# Shaping a nanobody against a bacterial anti-sigma factor antagonist

A phenylalanine, the only aromatic residue of the site, lies among leucines and isoleucines on the helical surface of a bacterial anti-sigma factor antagonist. That surface and its neighbouring loops are the target, and the binder is a nanobody. All structures here are computed, and every effect on binding is judged from those models rather than measured.

Target sequence: MFIKKELSKEQVLLKISLPLDGETAVTFQEYLDELLAGPHKIITFDLTEVKAINSSSLGKILLFRQKLIDQVRTFQIRGCSDQLYSVFKLILFDRIIDIKKERTITI

Starting nanobody: EVQLVESGGGLVQPGGSLRLSCAASGGTISDAVIGWFRQAPGKEREFVAAILIIVNRKAYADSVKGRFTISADNSKNTAYLQMNSLKPEDTAVYYCAKLRSDFSFDWGQGTLVTVSS

This is the structural model for those sequences.
Amino acid sequence: MFIKKELSKEQVLLKISLPLDGETAVTFQEYLDELLAGPHKIITFDLTEVKAINSSSLGKILLFRQKLIDQVRTFQIRGCSDQLYSVFKLILFDRIIDIKKERTITI
Amino acid sequence: EVQLVESGGGLVQPGGSLRLSCAASGGTISDAVIGWFRQAPGKEREFVAAILIIVNRKAYADSVKGRFTISADNSKNTAYLQMNSLKPEDTAVYYCAKLRSDFSFDWGQGTLVTVSS
């Protein structure tokens, strides 16, 4: 399930509780495109329940972040498993994305 | 499951160069994360370099930056590690690995690199 929640006029949260794979790829991209077109300055992903991610979805996250930087907007991750965090560290996403394993309160 | 075969290891003098290859079979690497790791005797396996091939994002351990270059050739289904300015502390068995979606790795068997005069 993908759940988008406005936290304020400036902040939006996307909670993801599905594998990020070929089956979910189109839906994931639709949410990314909607967020890019939206008004919020701070975009937060909660990935606590993501049990699998393919390399294409990692690429989508990187390109999404780059587009947000071009719009002078902030991307952060709040909530991910130890295993997913290790994947982010492997490709040095933690050097360019503000990532914390603890989730943001409430959605 | 992807099978990975490393090659190109050997004995080289300090300051020398080697190019390691990681040939994949049983699946393509065009949309993969491929990593190189190394393990010296008595030490834990350590990260060397990685590439997220679909967007060409490369990452390196600080100890190898500027000396090592990771690359991939999708037409040959092969990743490479170019190692320049080799030092004795680079002596290790080098492994390539492919990240699986469940966060585990498919590992190669390794290739030995010895840097010694």

Numbering runs sequentially along each chain and follows no antibody scheme. Changes are always in the binder, and each variant is compared with the parent sequence, the best design up to that point.

## A32N

Binder A32, in CDR1, only grazes target S55. What does a larger, polar asparagine do here?

Result: The change is predicted to be neutral, and the parent sequence stays. N32 also just brushes S55, so its amide apparently finds no useful partner.

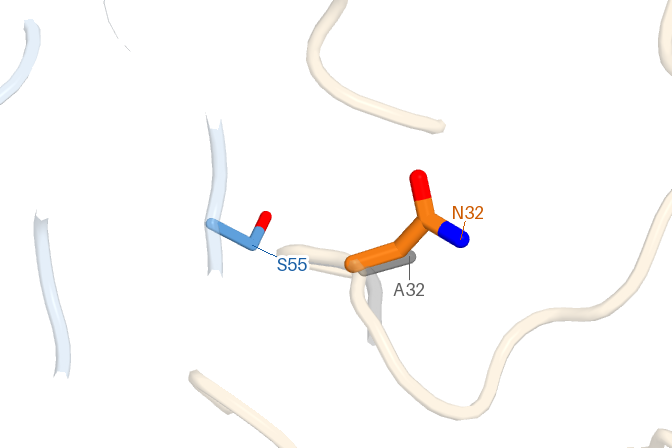
A32N beside target S55, with the old side chain in gray, the new one in orange and target residues in blue. These views use one predicted model apiece and draw its polar contacts as dashes; only those that persist from model to model count as bonds in the text.

## L99N

Binder L99, in CDR3, rests against target V87. How does asparagine, similar in size but polar, compare?

Result: This change is predicted to be damaging and is dropped. N99 loses V87 and only skims target I53 and S55. A valine side chain offers an amide no hydrogen bond, so the likely cost is the lost hydrophobic contact.

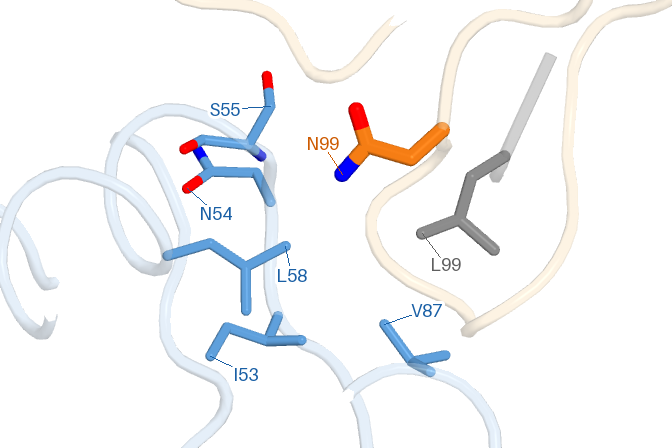
L99N with target I53, S55, L58 and V87.

## R57Y

Binder R57, in CDR2, lies across target L62, F93 and I96 and hydrogen-bonds to the backbone of I91 and L92. What follows when tyrosine takes its place?

Result: Tyrosine is predicted to be advantageous, and the variant becomes the parent sequence. Y57 keeps those contacts and also touches the I91 side chain. Its ring probably suits the hydrophobic patch better than a charged group, while its hydroxyl still serves the backbone. In the binder's framework, F37 takes over from A50 against target L90, and A59 loses target I91.

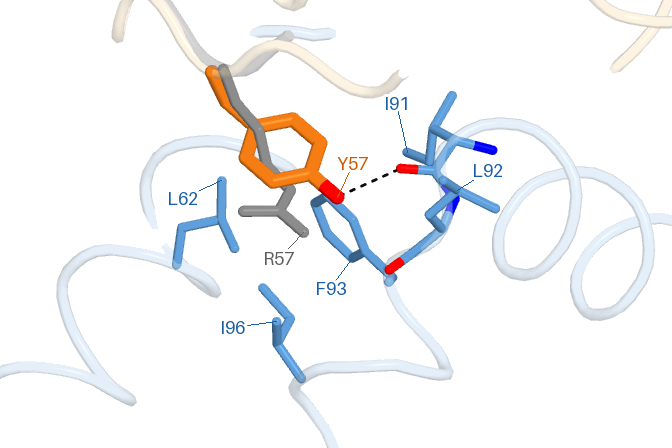
R57Y with target L62, I91, L92, F93 and I96.

## F103Y

Binder F103, in CDR3, nestles among target K51, A52, I53, Q83, L84 and V87. What is the effect of adding a hydroxyl to its ring?

Result: The addition is predicted to be advantageous and is carried forward. Y103 retains the packing and hydrogen-bonds to the backbone of target V50 and A52. The pocket seems to pair a largely nonpolar lining with backbone groups that a hydroxyl can reach. Elsewhere, binder F47 gains target L92, and binder Y57 loses its packing with I91.

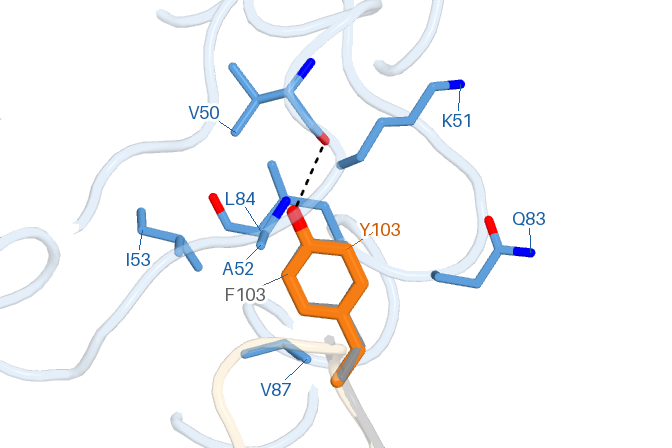
F103Y with target V50, K51, A52, I53, Q83, L84 and V87.

## Y57F, A59P, L99I and S101D

Binder Y57 covers its hydrophobic patch and bonds to the target backbone, A59 touches target L92, and L99 meets V87. Binder S101 contacts target N54 and pairs backbone to backbone with I53. How do these changes fare together?

Result: The set is predicted to be damaging and is discarded. F57 keeps the packing but lacks the hydroxyl for hydrogen bonding. P59 adds target I91, I99 holds V87, and D101 adds packing with I53, while binder V33 loses its backbone bond to S55. The missing hydrogen bonds are a plausible cause, though no change is isolated.

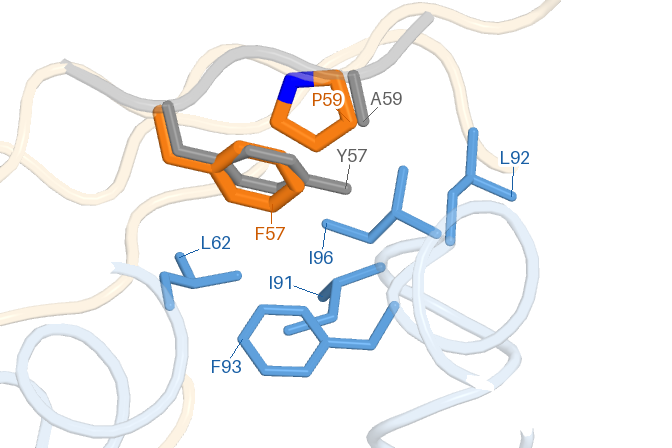
Y57F and A59P with target L62, I91, L92, F93 and I96.

## L52Q, V55D, Y57K and Y103W

Binder L52 contacts target S55 and L58, and binder V55 contacts G59 and L63. Y57 and Y103 each combine packing with hydrogen bonds. What comes of a more polar CDR2 and a larger ring in CDR3?

Result: The combination is predicted to be severely damaging and is not kept. No reliable binding arrangement emerges, so new contacts cannot be read. Polar and charged groups may suit the hydrophobic helices poorly, and tryptophan may crowd its pocket, but these effects cannot be separated.

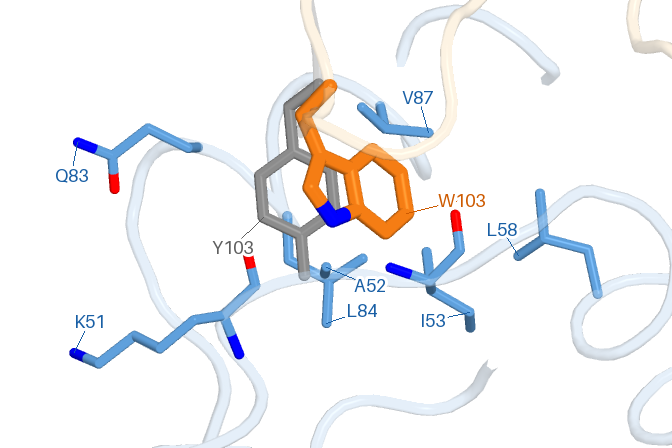
Y103W, laid onto the parent's pose, with target K51, A52, I53, L58, Q83, L84 and V87.

## V55E

Binder V55 sits against target G59 and L63. How does glutamate fare there?

Result: Glutamate is predicted to be strongly damaging, so valine stays. E55 touches G59 and L62 but loses L63, and binder I54 parts from target S56. Glycine and leucine cannot compensate a carboxylate for the water it gives up, which probably explains the penalty.

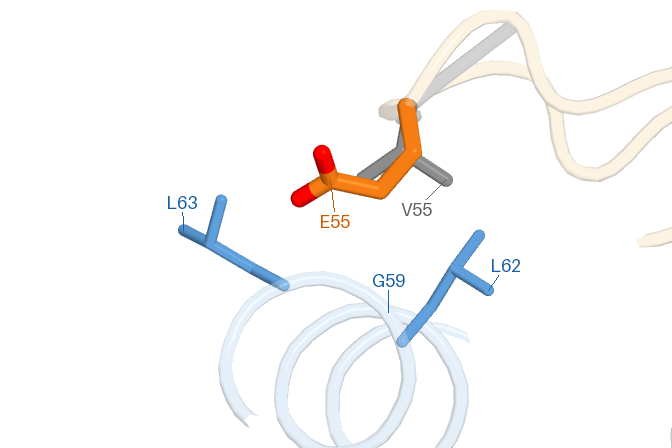
V55E with target G59, L62 and L63.

## L52I, V55I, S101E and D102S

Binder L52 meets target S55 and L58, and V55 meets G59 and L63. Binder S101 runs alongside target I53 and N54, while D102 grazes K51. What do these changes do in combination?

Result: Together they are predicted to be damaging, leaving the parent sequence in place. I52 trades target L58 for F93, I55 trades L63 for L62, and S102 still grazes K51. E101 adds packing with I53 but approaches the like charge of target D21. Binder V33 swaps its hydrogen bond to S55 for simple contact. These mixed shifts identify no single cause.

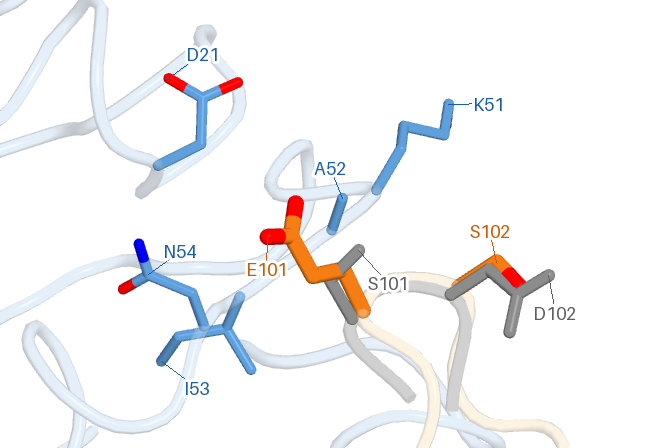
S101E and D102S with target D21, K51, A52, I53 and N54.

## L99S

Binder L99 leans on target V87. What happens with a small, polar serine?

Result: A strongly damaging effect is predicted, and leucine is retained. S99 makes no lasting contact with the target. Taken with the asparagine variant, this suggests that the position needs a nonpolar side chain long enough to reach V87.

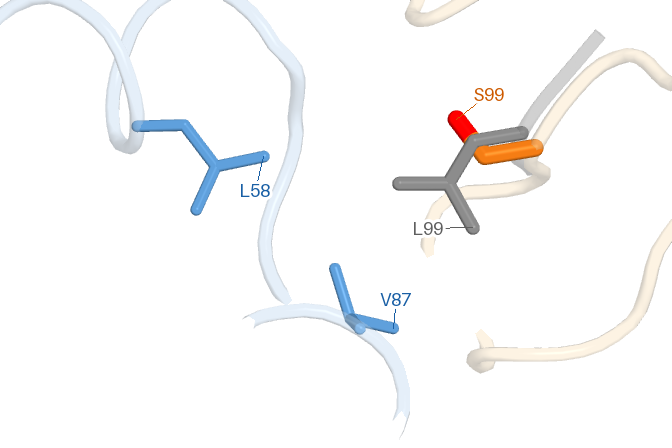
L99S with target L58 and V87.

## V55I, Y57F, L99P and S101G

In CDR2, V55 touches target G59 and L63, and Y57 packs and bonds around F93. In CDR3, L99 touches target V87, and S101 pairs with the I53 backbone. How does the complex respond when both loops change?

Result: The changes are predicted to be severely damaging and are set aside. The model finds no dependable placement for the nanobody. Proline restricts a backbone and glycine loosens it, so CDR3 may be reshaped, and F57 also lacks the hydroxyl. The share of each is unknown.

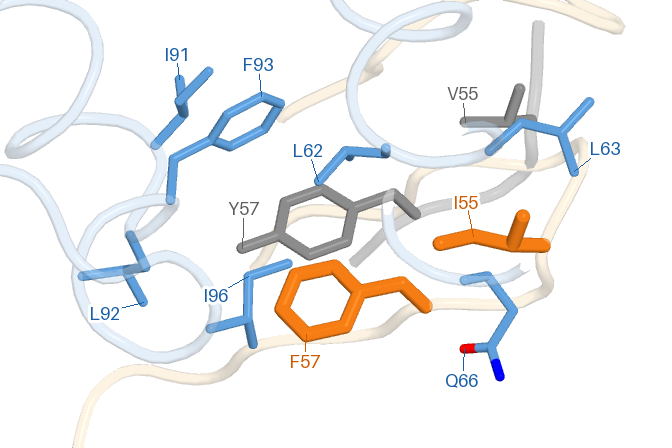
Y57F and V55I with target L62, L63, Q66, I91, L92, F93 and I96.

## Y57L

Binder Y57 spans target L62, F93 and I96 and bonds to the backbone of I91 and L92. How does leucine compare?

Result: Leucine is predicted to be damaging, and tyrosine remains. L57 touches only F93 and forms no hydrogen bond. Binder F47 also loses target L92 and V55 loses G59, though V33 gains I91. Hydrophobicity alone seems insufficient, since arginine and tyrosine both offer reach and a hydrogen-bond donor.

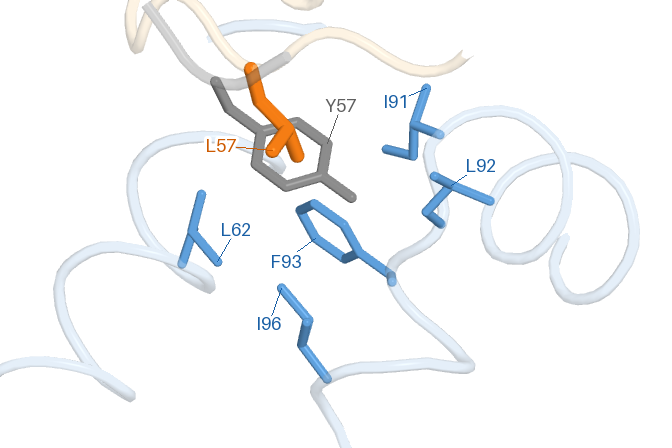
Y57L with target L62, I91, L92, F93 and I96.

## Y103S

Binder Y103 fills its pocket and bonds to the backbone of target V50 and A52. What does a hydroxyl achieve without the ring?

Result: Serine is predicted to be highly damaging and is rejected. S103 bonds to the target I53 backbone instead and packs only against Q83. Some contacts form elsewhere, but the backbone bonds from binder D31 to S55 and from S101 to I53 disappear. The ring probably both fills the pocket and steadies the surrounding interface.

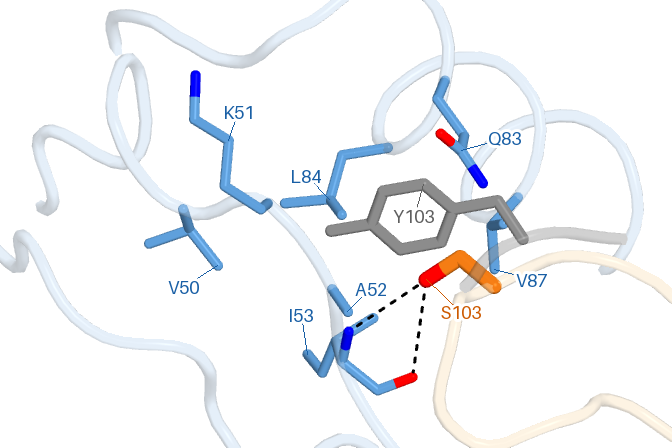
Y103S with target V50, K51, A52, I53, Q83, L84 and V87.

## A32S, L52I, S101E and F105L

Binder A32 grazes target S55, and L52 contacts S55 and L58. Binder S101 lies along target I53 and N54, and F105 rests on L90. What is their joint effect when changed?

Result: This set is predicted to be advantageous and becomes the parent sequence. S32 still grazes S55, I52 moves to target F93, and L105 only brushes L90. E101 keeps the backbone pairing and adds packing with I53, despite nearby D21. Binder V33 again swaps its S55 hydrogen bond for simple contact.

The contacts do not explain the gain. L52I and S101E also appear in an earlier, damaging set, so their companions matter, and no single change earns the credit.

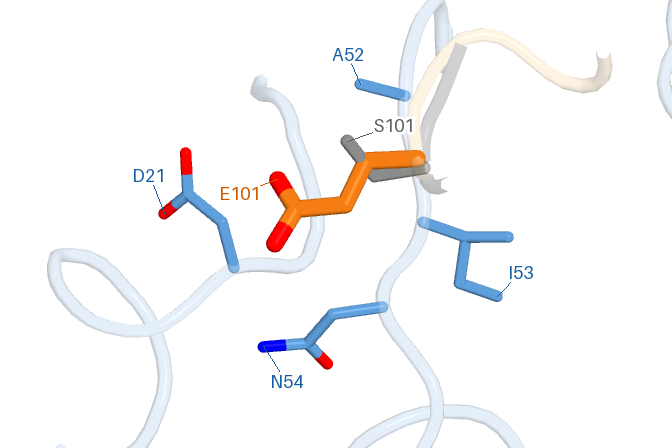
S101E with target D21, A52, I53 and N54.

## R100L

Binder R100 makes only glancing contact with target I53. What does exchanging its charge for a nonpolar side chain do?

Result: The exchange is predicted to be tolerated without gain, so arginine stays. L100 is just as distant a neighbour of I53, suggesting that this side chain contributes little to the interface.

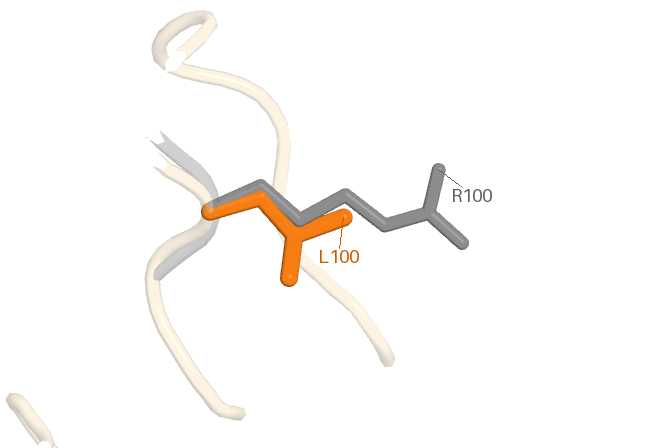
R100L, with no target residue close enough to be drawn.

## Y103A

Binder Y103 still lies between the target's V50 to I53 loop and its Q83 to V87 helix. What happens when it shrinks to alanine?

Result: The prediction is again strongly damaging, and tyrosine is kept. A103 touches only Q83 and loses the hydrogen bonds. New contacts from binder S32 and I52 to target S55 do not compensate. As with serine, an emptied pocket is the likely reason.

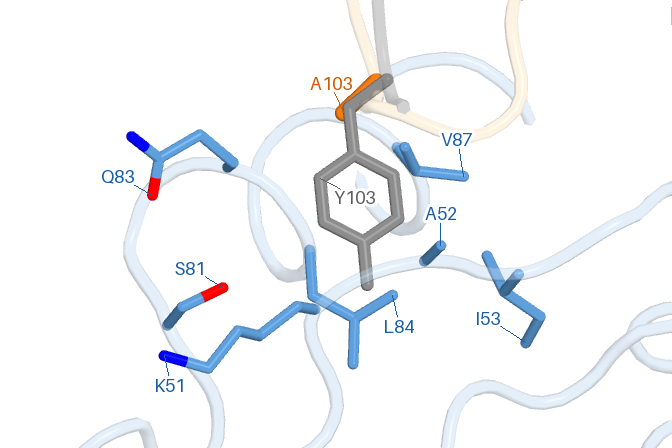
Y103A with target K51, A52, I53, S81, Q83, L84 and V87.

## S104G

Binder S104 has no persistent contact with the target. What effect does glycine have?

Result: Glycine is predicted to be neutral, and the parent sequence is unchanged. G104 makes no steady contact either, and any added flexibility seems to matter little.

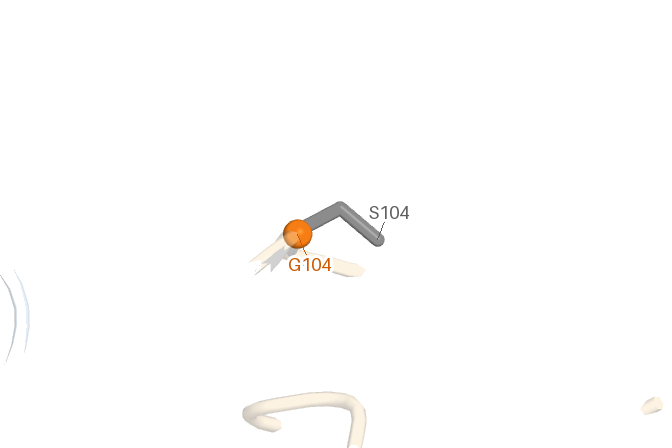
S104G, with no target residue near enough to be drawn.

## E101S, Y103L, S104G and L105T

Binder E101 lies against target I53 and N54 near D21, and Y103 occupies its pocket. S104 stands clear of the target, and L105 brushes L90. How does this remodelled CDR3 fare?

Result: The variant is predicted to be severely damaging and is dropped. L103 keeps target K51, Q83, L84 and V87 but loses A52, I53 and the hydrogen bonds. S101 sheds both the charge repulsion and the I53 packing, while G104 and T105 make no lasting contact. The other variants at 103 make Y103L the leading suspect, although it is not isolated.

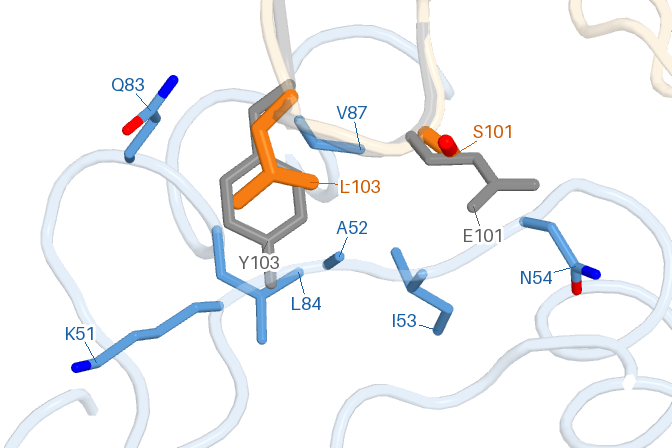
Y103L and E101S with target K51, A52, I53, N54, Q83, L84 and V87.

## What the target wants from a binder

The best design carries A32S, L52I, R57Y, S101E, F103Y and F105L. Its modelled interface is confident, and it is predicted to bind far better than the start.

Final nanobody: EVQLVESGGGLVQPGGSLRLSCAASGGTISDSVIGWFRQAPGKEREFVAAIIIIVNYKAYADSVKGRFTISADNSKNTAYLQMNSLKPEDTAVYYCAKLREDYSLDWGQGTLVTVSS

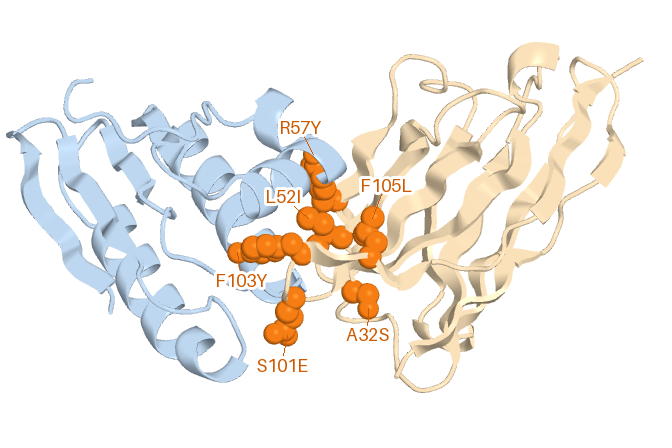
The whole final complex, with the target in pale blue, the binder in pale orange and side chains that differ from the start as orange spheres.

The predictions favor tyrosine at two binder positions, each joining hydrophobic packing to backbone hydrogen bonding. Y103 fills the pocket by target I53, L84 and V87 and bonds to V50 and A52. Y57 covers target L62, F93 and I96 and bonds to I91.

Around them, the models favor nonpolar side chains: leucine at binder 99 against target V87, and valine at binder 55 against G59. Binder I52 meets target F93, and framework F37 and F47 cover L90 and L92. The final model also holds backbone bonds from binder D31 to target S55 and from E101 to I53, and a salt bridge from binder D62 to target R95, though their individual worth is untested.

Binder positions 32, 100 and 104 appear permissive for the changes tried. The predictions argue against small side chains at 103, polar ones at 99, negative charge at 55, and a side chain at 57 that cannot reach and bond to the target backbone.